User: Which surface of this RidA family protein from Fusobacterium does the 78-residue minibinder cover?

Target: MKKIVYNVPENTRMTFPFSHAAEADGVIYLSGQPSMNLATGEFIDGNFEEQFEQCFKNLEAVLKAAELDNSNVIKCTVFLTDMRDFPLMNELYKKKFKNPYPARSCFSVTGLPMGAKVEIEMIAKR

Starting binder: GKTYKSVDELFEALEKVAENPGLNMYAYSIVLQLENKRPPEKTLKAMRRALRQAEKLGDKESAQIVRDIIKSFKKMNQ

Predicted complex (target, then binder):
């Protein structure tokens, strides 16, 4: 069994102890994404909606690098730092998928990288 | 403090900052912005964010490295 990895962008000067995604046997495990723009490196520290939208932009770029899209997603995990954001998260989230929806976990954590309000990870299947 | 003379020296210094797990995403943000030649003020914002985090973590060595990076980067962009 061979592990295939995906990074966006493919080239960077820094070595990271993670890949943006790893694939084995057609299952793609995407790293959690906070609201740091993968193309520019800018952390989007705006309101919840702005941060949520950046998380999905990042994940969609990683899916695209694996030649997949949102329809391949079978599981999402949404990490929040404040459950009061759950209603807005849910409104934004439902627009990202069509039925049938992926499985989902959502819960709050004490903190996220860069002080993000939201981080999202995915599992996808070819 | 140390003066860095090139962007390549900044990258080397940032690799050392990234050895602290609490700072690696901050260092990565700066590296990407340097690689993409982002407006200096956005890159400086990322550097200042990393400095505040290094100070919060009590990582005096990384904090000093980031201060030296900021000073050198400002000089490069005069």
């Amino acid at each position: 069994m061979k592990k295939i990895v995906y990074n966006v962008p493919e080239n960077t000067r820094m070595t990271f102890p993670f890949s943006h995604a790893a694939e084995a046997d057609g299952v793609i495990y995407l790293s959690g994404q906070p609201s740091m723009n993968l193309a520019t490196g800018e952390f989007i520290d705006g309101n919840f909606e702005e941060q949520f939208e950046q998380c999905f932009k990042n994940l969609e770029a990683v899916l695209k690098a694996a030649e997949l899209d949102n329809s391949n997603v079978i599981k999402c995990t949404v990490f929040l730092t404040d459950m009061r954001d759950f209603p807005l998260m849910n409104e934004l989230y439902k627009k990202k998928f069509k039925n049938p929806y992926p499985a989902r976990s959502c819960f709050s954590v004490t903190g996220l990288p860069m002080g993000a309000k939201v981080e999202i990870e995915m599992i996808a299947k070819r | 403090g140390k003066t860095y003379k090139s962007v390549d020296e900044l990258f080397e210094a940032l690799e050392k900052v990234a050895e602290n797990p609490g700072l690696n995403m901050y260092a990565y943000s700066i590296v990407l912005q340097l690689e993409n030649k982002r407006p200096p003020e956005k890159t400086l914002k990322a550097m200042r964010r990393a400095l505040r985090q290094a100070e919060k973590l009590g990582d005096k060595e990384s904090a000093q490295i980031v201060r030296d990076i900021i000073k050198s980067f400002k000089k490069m962009n005069q």

Expert: It covers a patch of target loops: P9 to F16, M36 to D45, and M114. The binder's second helix lies across them, its first helix reaches target R13, and its third forms salt bridges with target E42 and D45. All structures and binding effects here are computed predictions, not measurements.

User: Taking the start as the template, the best design so far, how does the binder variant E15M/R38K fare?

Expert: E15 grazes target R13, while R38 rests on target T40 and pairs with E42. The variant ranks worse. M15 only brushes target T15 and F16, and K38 keeps T40 but loses the salt bridge. That loss may matter, though the mutations cannot be separated.

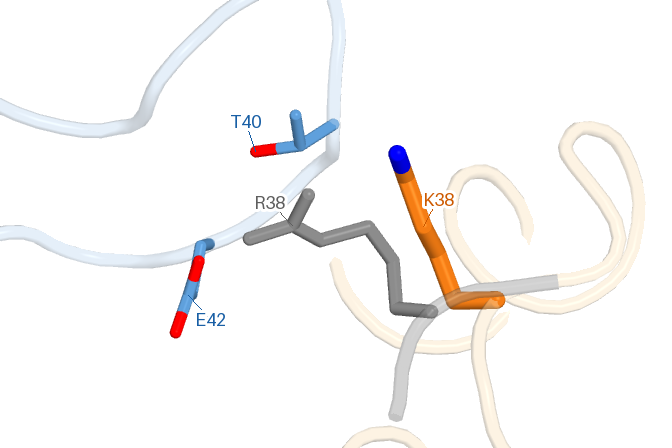
R38K beside target T40 and E42, with the old side chain gray, the new one orange and target residues blue. Only one of the repeated predictions is pictured each time, with dashes for its possible hydrogen bonds; the text counts only contacts that most of the models share.

User: What about L32R, on the second helix?

Expert: L32 lies against target P9 and G41. Predicted affinity rises, and this becomes the template. Arginine keeps those contacts, adds target T12 and hydrogen-bonds to the backbone of L38 and A39. Its long stem can probably stand in for leucine while its tip donates to exposed carbonyl oxygens.

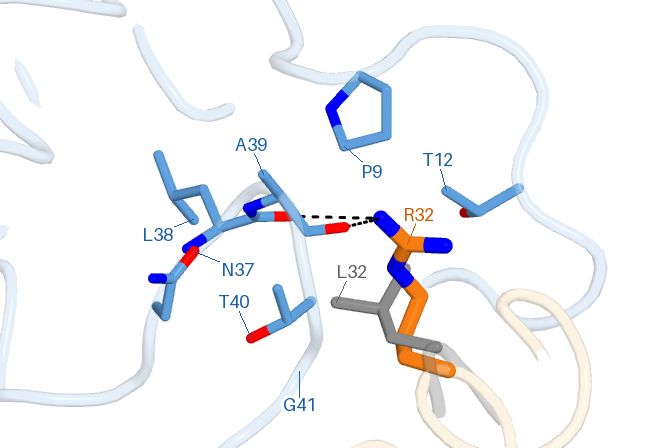
L32R with target P9, T12 and N37 through G41.

User: And N24Q/A27V/R38M?

Expert: In the template, N24 touches target F16, A27 skims M14, and R38 meets T40. This combination ranks better and is carried forward. Q24 and V27 both settle against target M14, and M38 stays on T40. Fuller burial of the target's nonpolar M14 is a plausible cause, but no single mutation can take the credit.

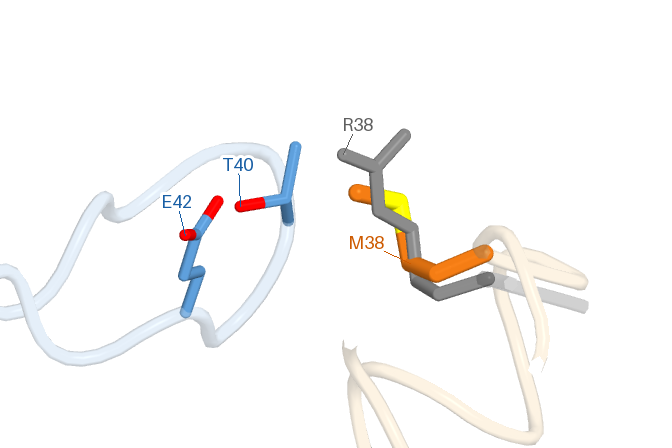
R38M near target T40 and E42.

User: What does F11I/R32L/K74E do?

Expert: F11 leans on target R13, R32 bonds to the backbone of L38 and A39, and K74 has no lasting contact. Predicted affinity falls. I11 still reaches target R13 and E74 stays clear, but L32 touches just T40 and G41, without hydrogen bonds. Undoing the earlier arginine gain is the likeliest cause.

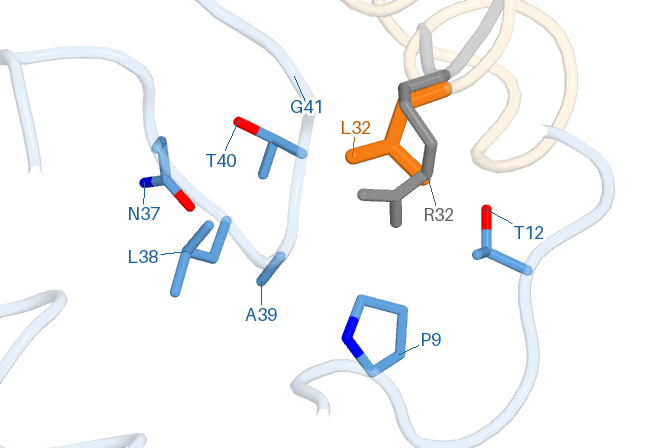
R32L with target P9, T12 and N37 through G41.

User: How about Q33H alone?

Expert: Q33 sits against target G41 and E42. The ranking is essentially unchanged, so the template stays. Histidine keeps E42 and lets go of G41, suggesting that this position has some latitude.

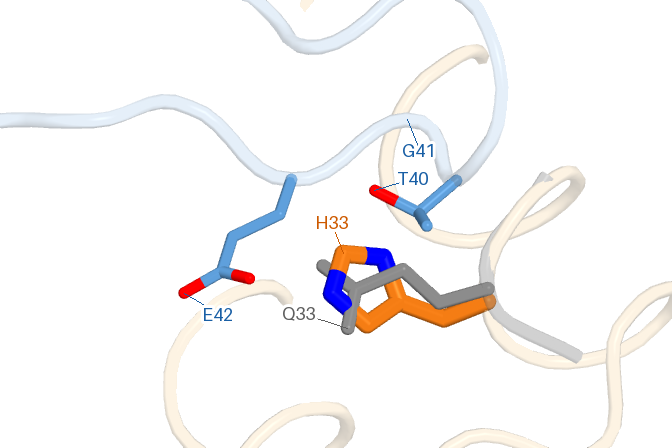
Q33H beside target T40, G41 and E42.

User: What happens with Y28E?

Expert: Y28 nestles among target M14, F16 and M36. With glutamate, the design ranks worse. E28 retains F16 and M36 but not M14, and binder R32 slips off target P9 and T12. A charged carboxylate is probably a poor substitute for a ring in this greasy hollow.

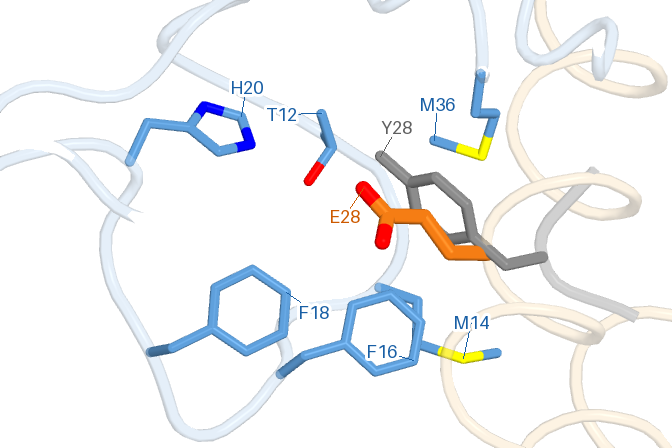
Y28E among target T12, M14, F16, F18, H20 and M36.

User: And S29W/N36R?

Expert: S29 touches target M36 and hydrogen-bonds to the backbone of G41; N36 bonds to that of A39. The pair lowers predicted affinity. W29 spreads over target G41, E42, F43 and M114, and R36 meets T40, but both hydrogen bonds vanish, as does binder R32's bond to target L38. The added bulk may prevent a close fit to the loop.

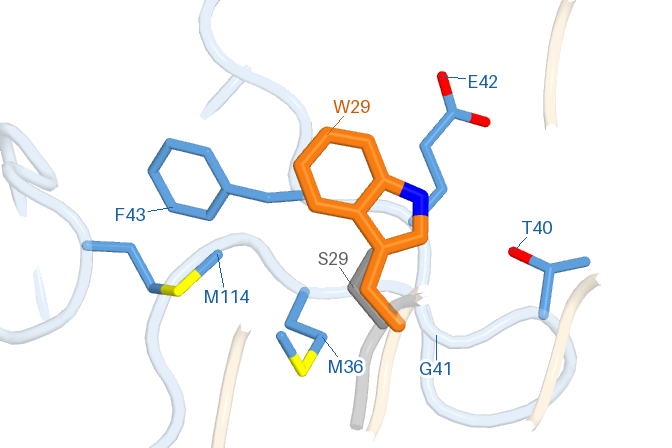
S29W with target M36, T40 through F43, and M114.

User: What about A18I, on the first helix?

Expert: A18 makes only glancing contact with target M14. The variant ranks below the template. Isoleucine reaches target M14 and F16, yet binder M25, Y28 and V31 lose their respective contacts with target M114, M14 and R13. The branched side chain may gain its place at the second helix's expense.

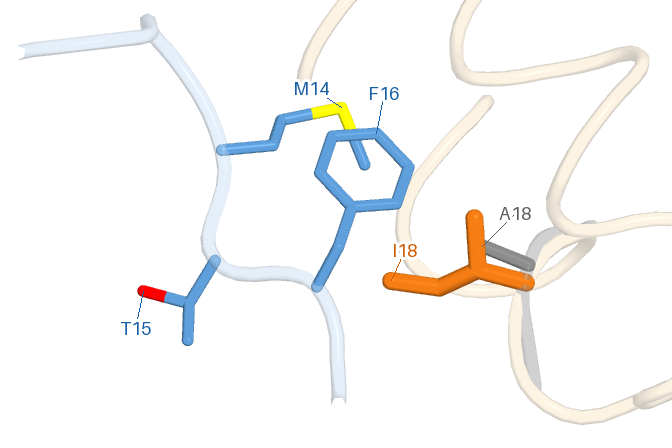
A18I near target M14, T15 and F16, with the old binder laid onto the new pose.

User: How does F11E/Y28L/R32K compare?

Expert: F11 covers target R13, Y28 fills the hollow at M14, F16 and M36, and R32 grips the backbone of L38 and A39. Predicted affinity falls steeply. E11 leaves target R13, L28 loses M14, and K32 gains a salt bridge to E10 but drops P9, T12 and A39. The losses probably add up, and the new charge pair does not rescue them.

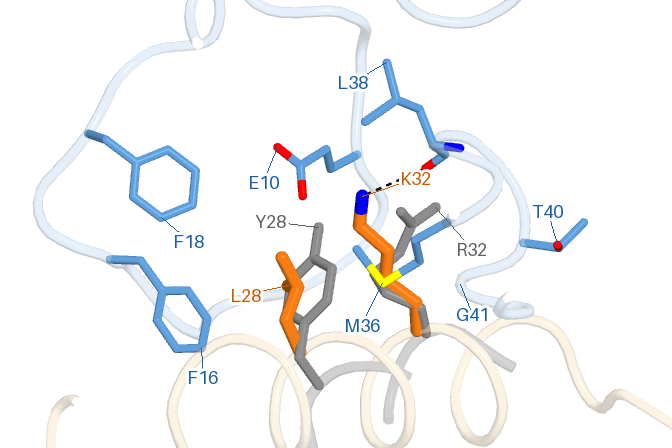
R32K and Y28L with target E10, F16, F18, M36, L38, T40 and G41.

User: And M25F/Q33M/M38R?

Expert: M25 contacts target F16 and M114, Q33 contacts G41 and E42, and M38 contacts T40. This variant ranks about level and is not kept. F25 extends to target F18 and P113, while M33 and R38 keep the same partners. Either the extra surface adds little or opposing effects cancel.

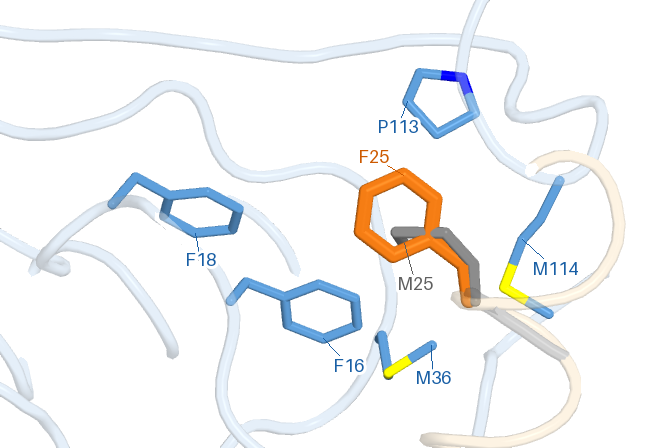
M25F among target F16, F18, M36, P113 and M114.

User: What about G22Y/Q33M?

Expert: G22 has no persistent partner on the target, and Q33 lies along G41 and E42. The design ranks better, making it the new template. Y22 also stays off the target, M33 keeps the same neighbors, and binder Q24 picks up target F16. These contacts hardly explain the gain. Replacing flexible glycine might steady the helix, but neither mutation is tested alone.

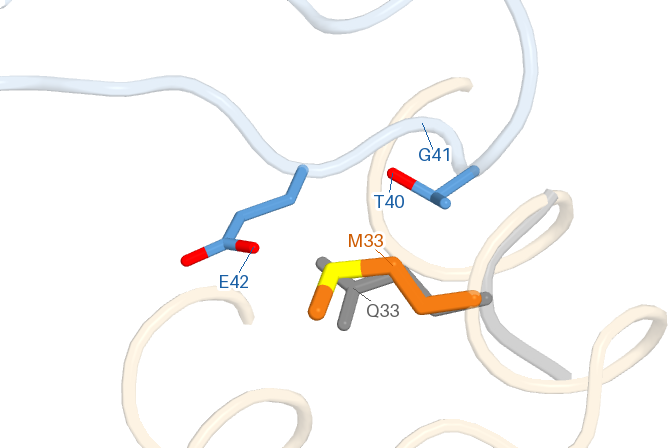
Q33M beside target T40, G41 and E42.

User: Does F11L change anything?

Expert: F11 rests against target R13. Predicted affinity holds roughly steady, and the template stands. Leucine keeps that contact, although binder E35 loses its bond to the backbone of target R13. A nonaromatic hydrophobe seems sufficient against the arginine's stem.

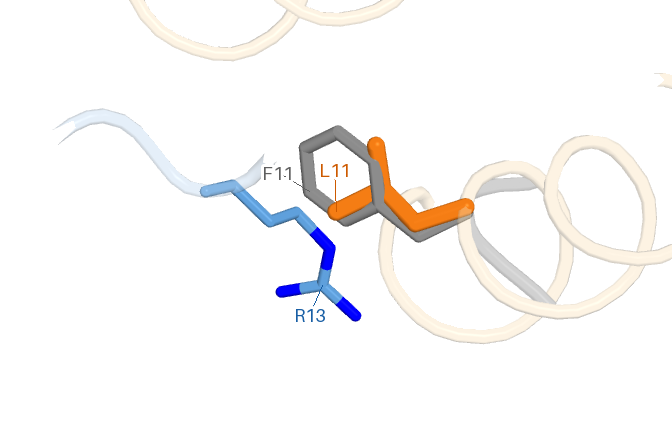
F11L against target R13.

User: And Y28F?

Expert: The tyrosine touches target M14, F16 and M36. The ranking barely moves, so Y28 remains. Phenylalanine preserves those contacts, which suggests that the ring does the work and the hydroxyl is dispensable.

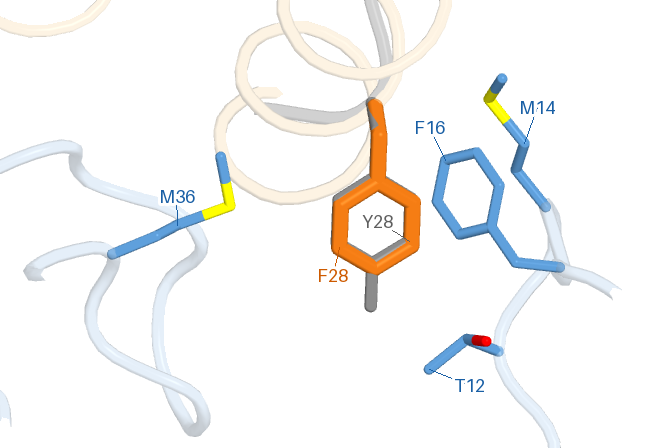
Y28F among target T12, M14, F16 and M36.

User: What comes of Y28W/R32H/M38I?

Expert: Y28 occupies that same hollow, R32 spans target P9, T12 and G41 while bonding to L38 and A39, and M38 meets T40. Together these rank worse. W28 adds target G41 and a bond to M14's backbone, H32 keeps the backbone bonds but loses T12, and I38 stays on T40. Binder N36 loses its bonds to target A39 and T40, so the new shapes may disturb the fit further along the helix.

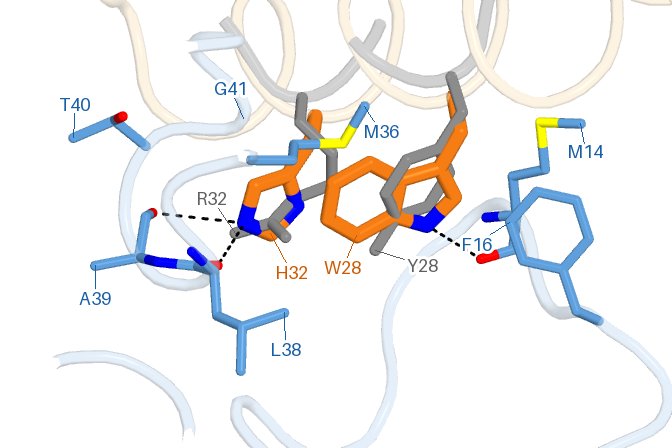
R32H and Y28W with target M14, F16, M36 and L38 through G41.

User: How about Y26N/M38P?

Expert: Y26 lies on target M114, and M38, in the loop after the second helix, on T40. Predicted affinity declines. N26 still touches target M114, while P38 loses hold of the target. A small polar group may cover methionine poorly, or proline may reshape the binder's loop.

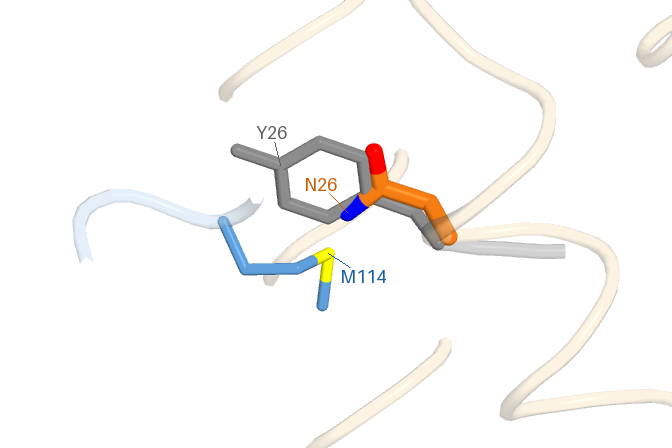
Y26N beside target M114.

User: And Q24K/S29H/R32E?

Expert: Q24 touches target F16, S29 bonds to the backbone of G41, and R32 to that of L38 and A39. This ranks far worse. K24 adds target M14 and a bond to T15, and H29 keeps the G41 bond while reaching F43 and M114. E32, however, retains only T12. A carboxylate cannot donate hydrogen bonds to carbonyls, making it the main suspect, though histidine's bulk may contribute.

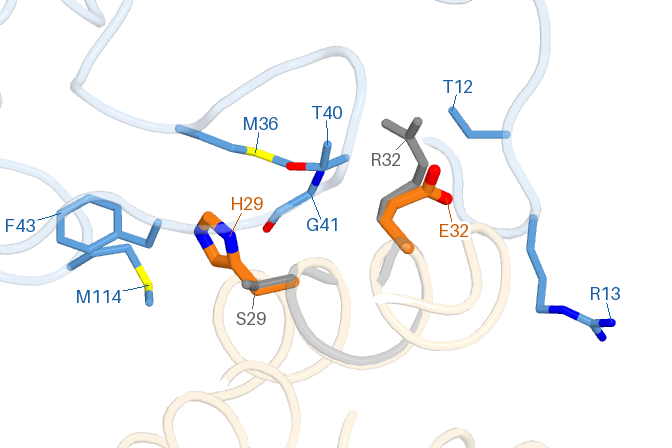
R32E and S29H with target T12, R13, M36, T40, G41, F43 and M114.

User: What does S29M/V31M/M33Q do?

Expert: S29 sits by target M36 and bonds to G41, V31 touches R13 and M14, and M33 touches G41 and E42. There is a large fall in predicted affinity. M29 reaches target F43 and M114 but lacks the hydrogen bond, M31 keeps its partners, and Q33 loses E42. Binder N36 also releases target T40. Crowding at binder position 29 would fit every larger residue tried there, though each comes with other mutations.

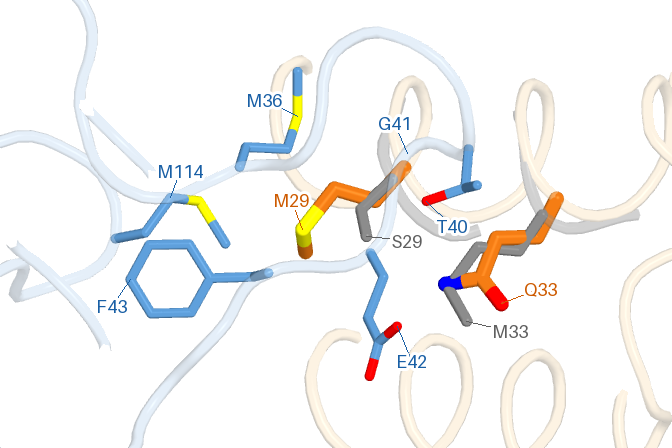
S29M and M33Q with target M36, T40 through F43, and M114.

User: And R49K, on the third helix?

Expert: R49 lies against target F43 and pairs with D45. The variant ranks about the same and is not adopted. Lysine keeps both interactions and adds contact and a backbone bond with target M114, while binder K45 loses its salt bridge to target D45. Either long cation appears to serve.

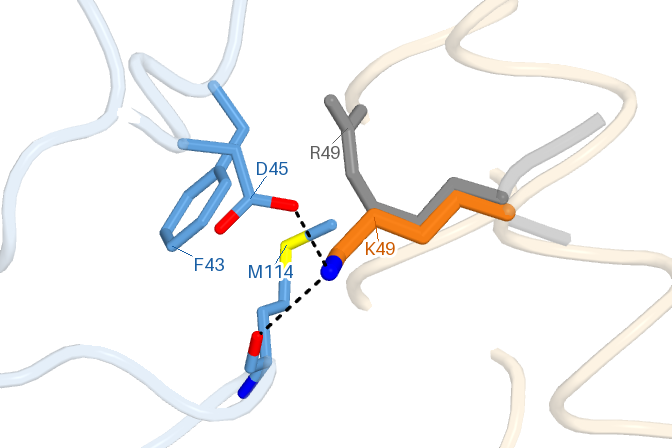
R49K with target F43, D45 and M114.

User: Which design is best overall?

Expert: The template carrying G22Y/N24Q/A27V/L32R/Q33M/R38M. It ranks far better than the start, and its interface is predicted with confidence.

Final binder: GKTYKSVDELFEALEKVAENPYLQMYVYSIVRMLENKMPPEKTLKAMRRALRQAEKLGDKESAQIVRDIIKSFKKMNQ

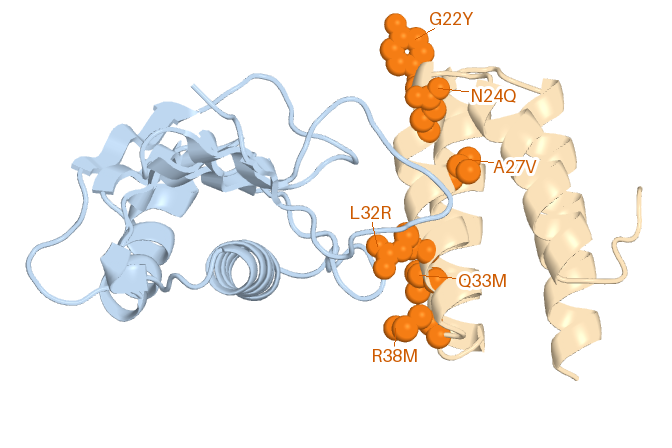
The whole final complex, with the target pale blue, the binder pale orange and side chains that differ from the start as orange spheres.

User: So what does this target want from a binder?

Expert: The predictions favor a helix that combines nonpolar cover with hydrogen bonds to the target's loop backbone. The clearest preferences are arginine at binder position 32, bonding to target L38 and A39, and tyrosine or phenylalanine at 28, against target M14, F16 and M36. With less direct evidence, they favor a small serine at 29 by target G41 and asparagine at 36 by target A39 and T40.

Around that core, the best design places hydrophobic side chains at binder positions 25, 26, 27 and 31, over target M114, F16 and M14. Binder position 11 accepts phenylalanine or leucine, 33 has some latitude, and 49 takes arginine or lysine, joining binder K42 and K45 opposite the target's acidic E42 and D45.

The predictions argue against glutamate at binder position 28 and isoleucine at 18 and, from combined mutations only, against replacing R32, enlarging S29 or putting proline at 38. Extra contacts are not expected to help when they displace the ones the second helix already makes.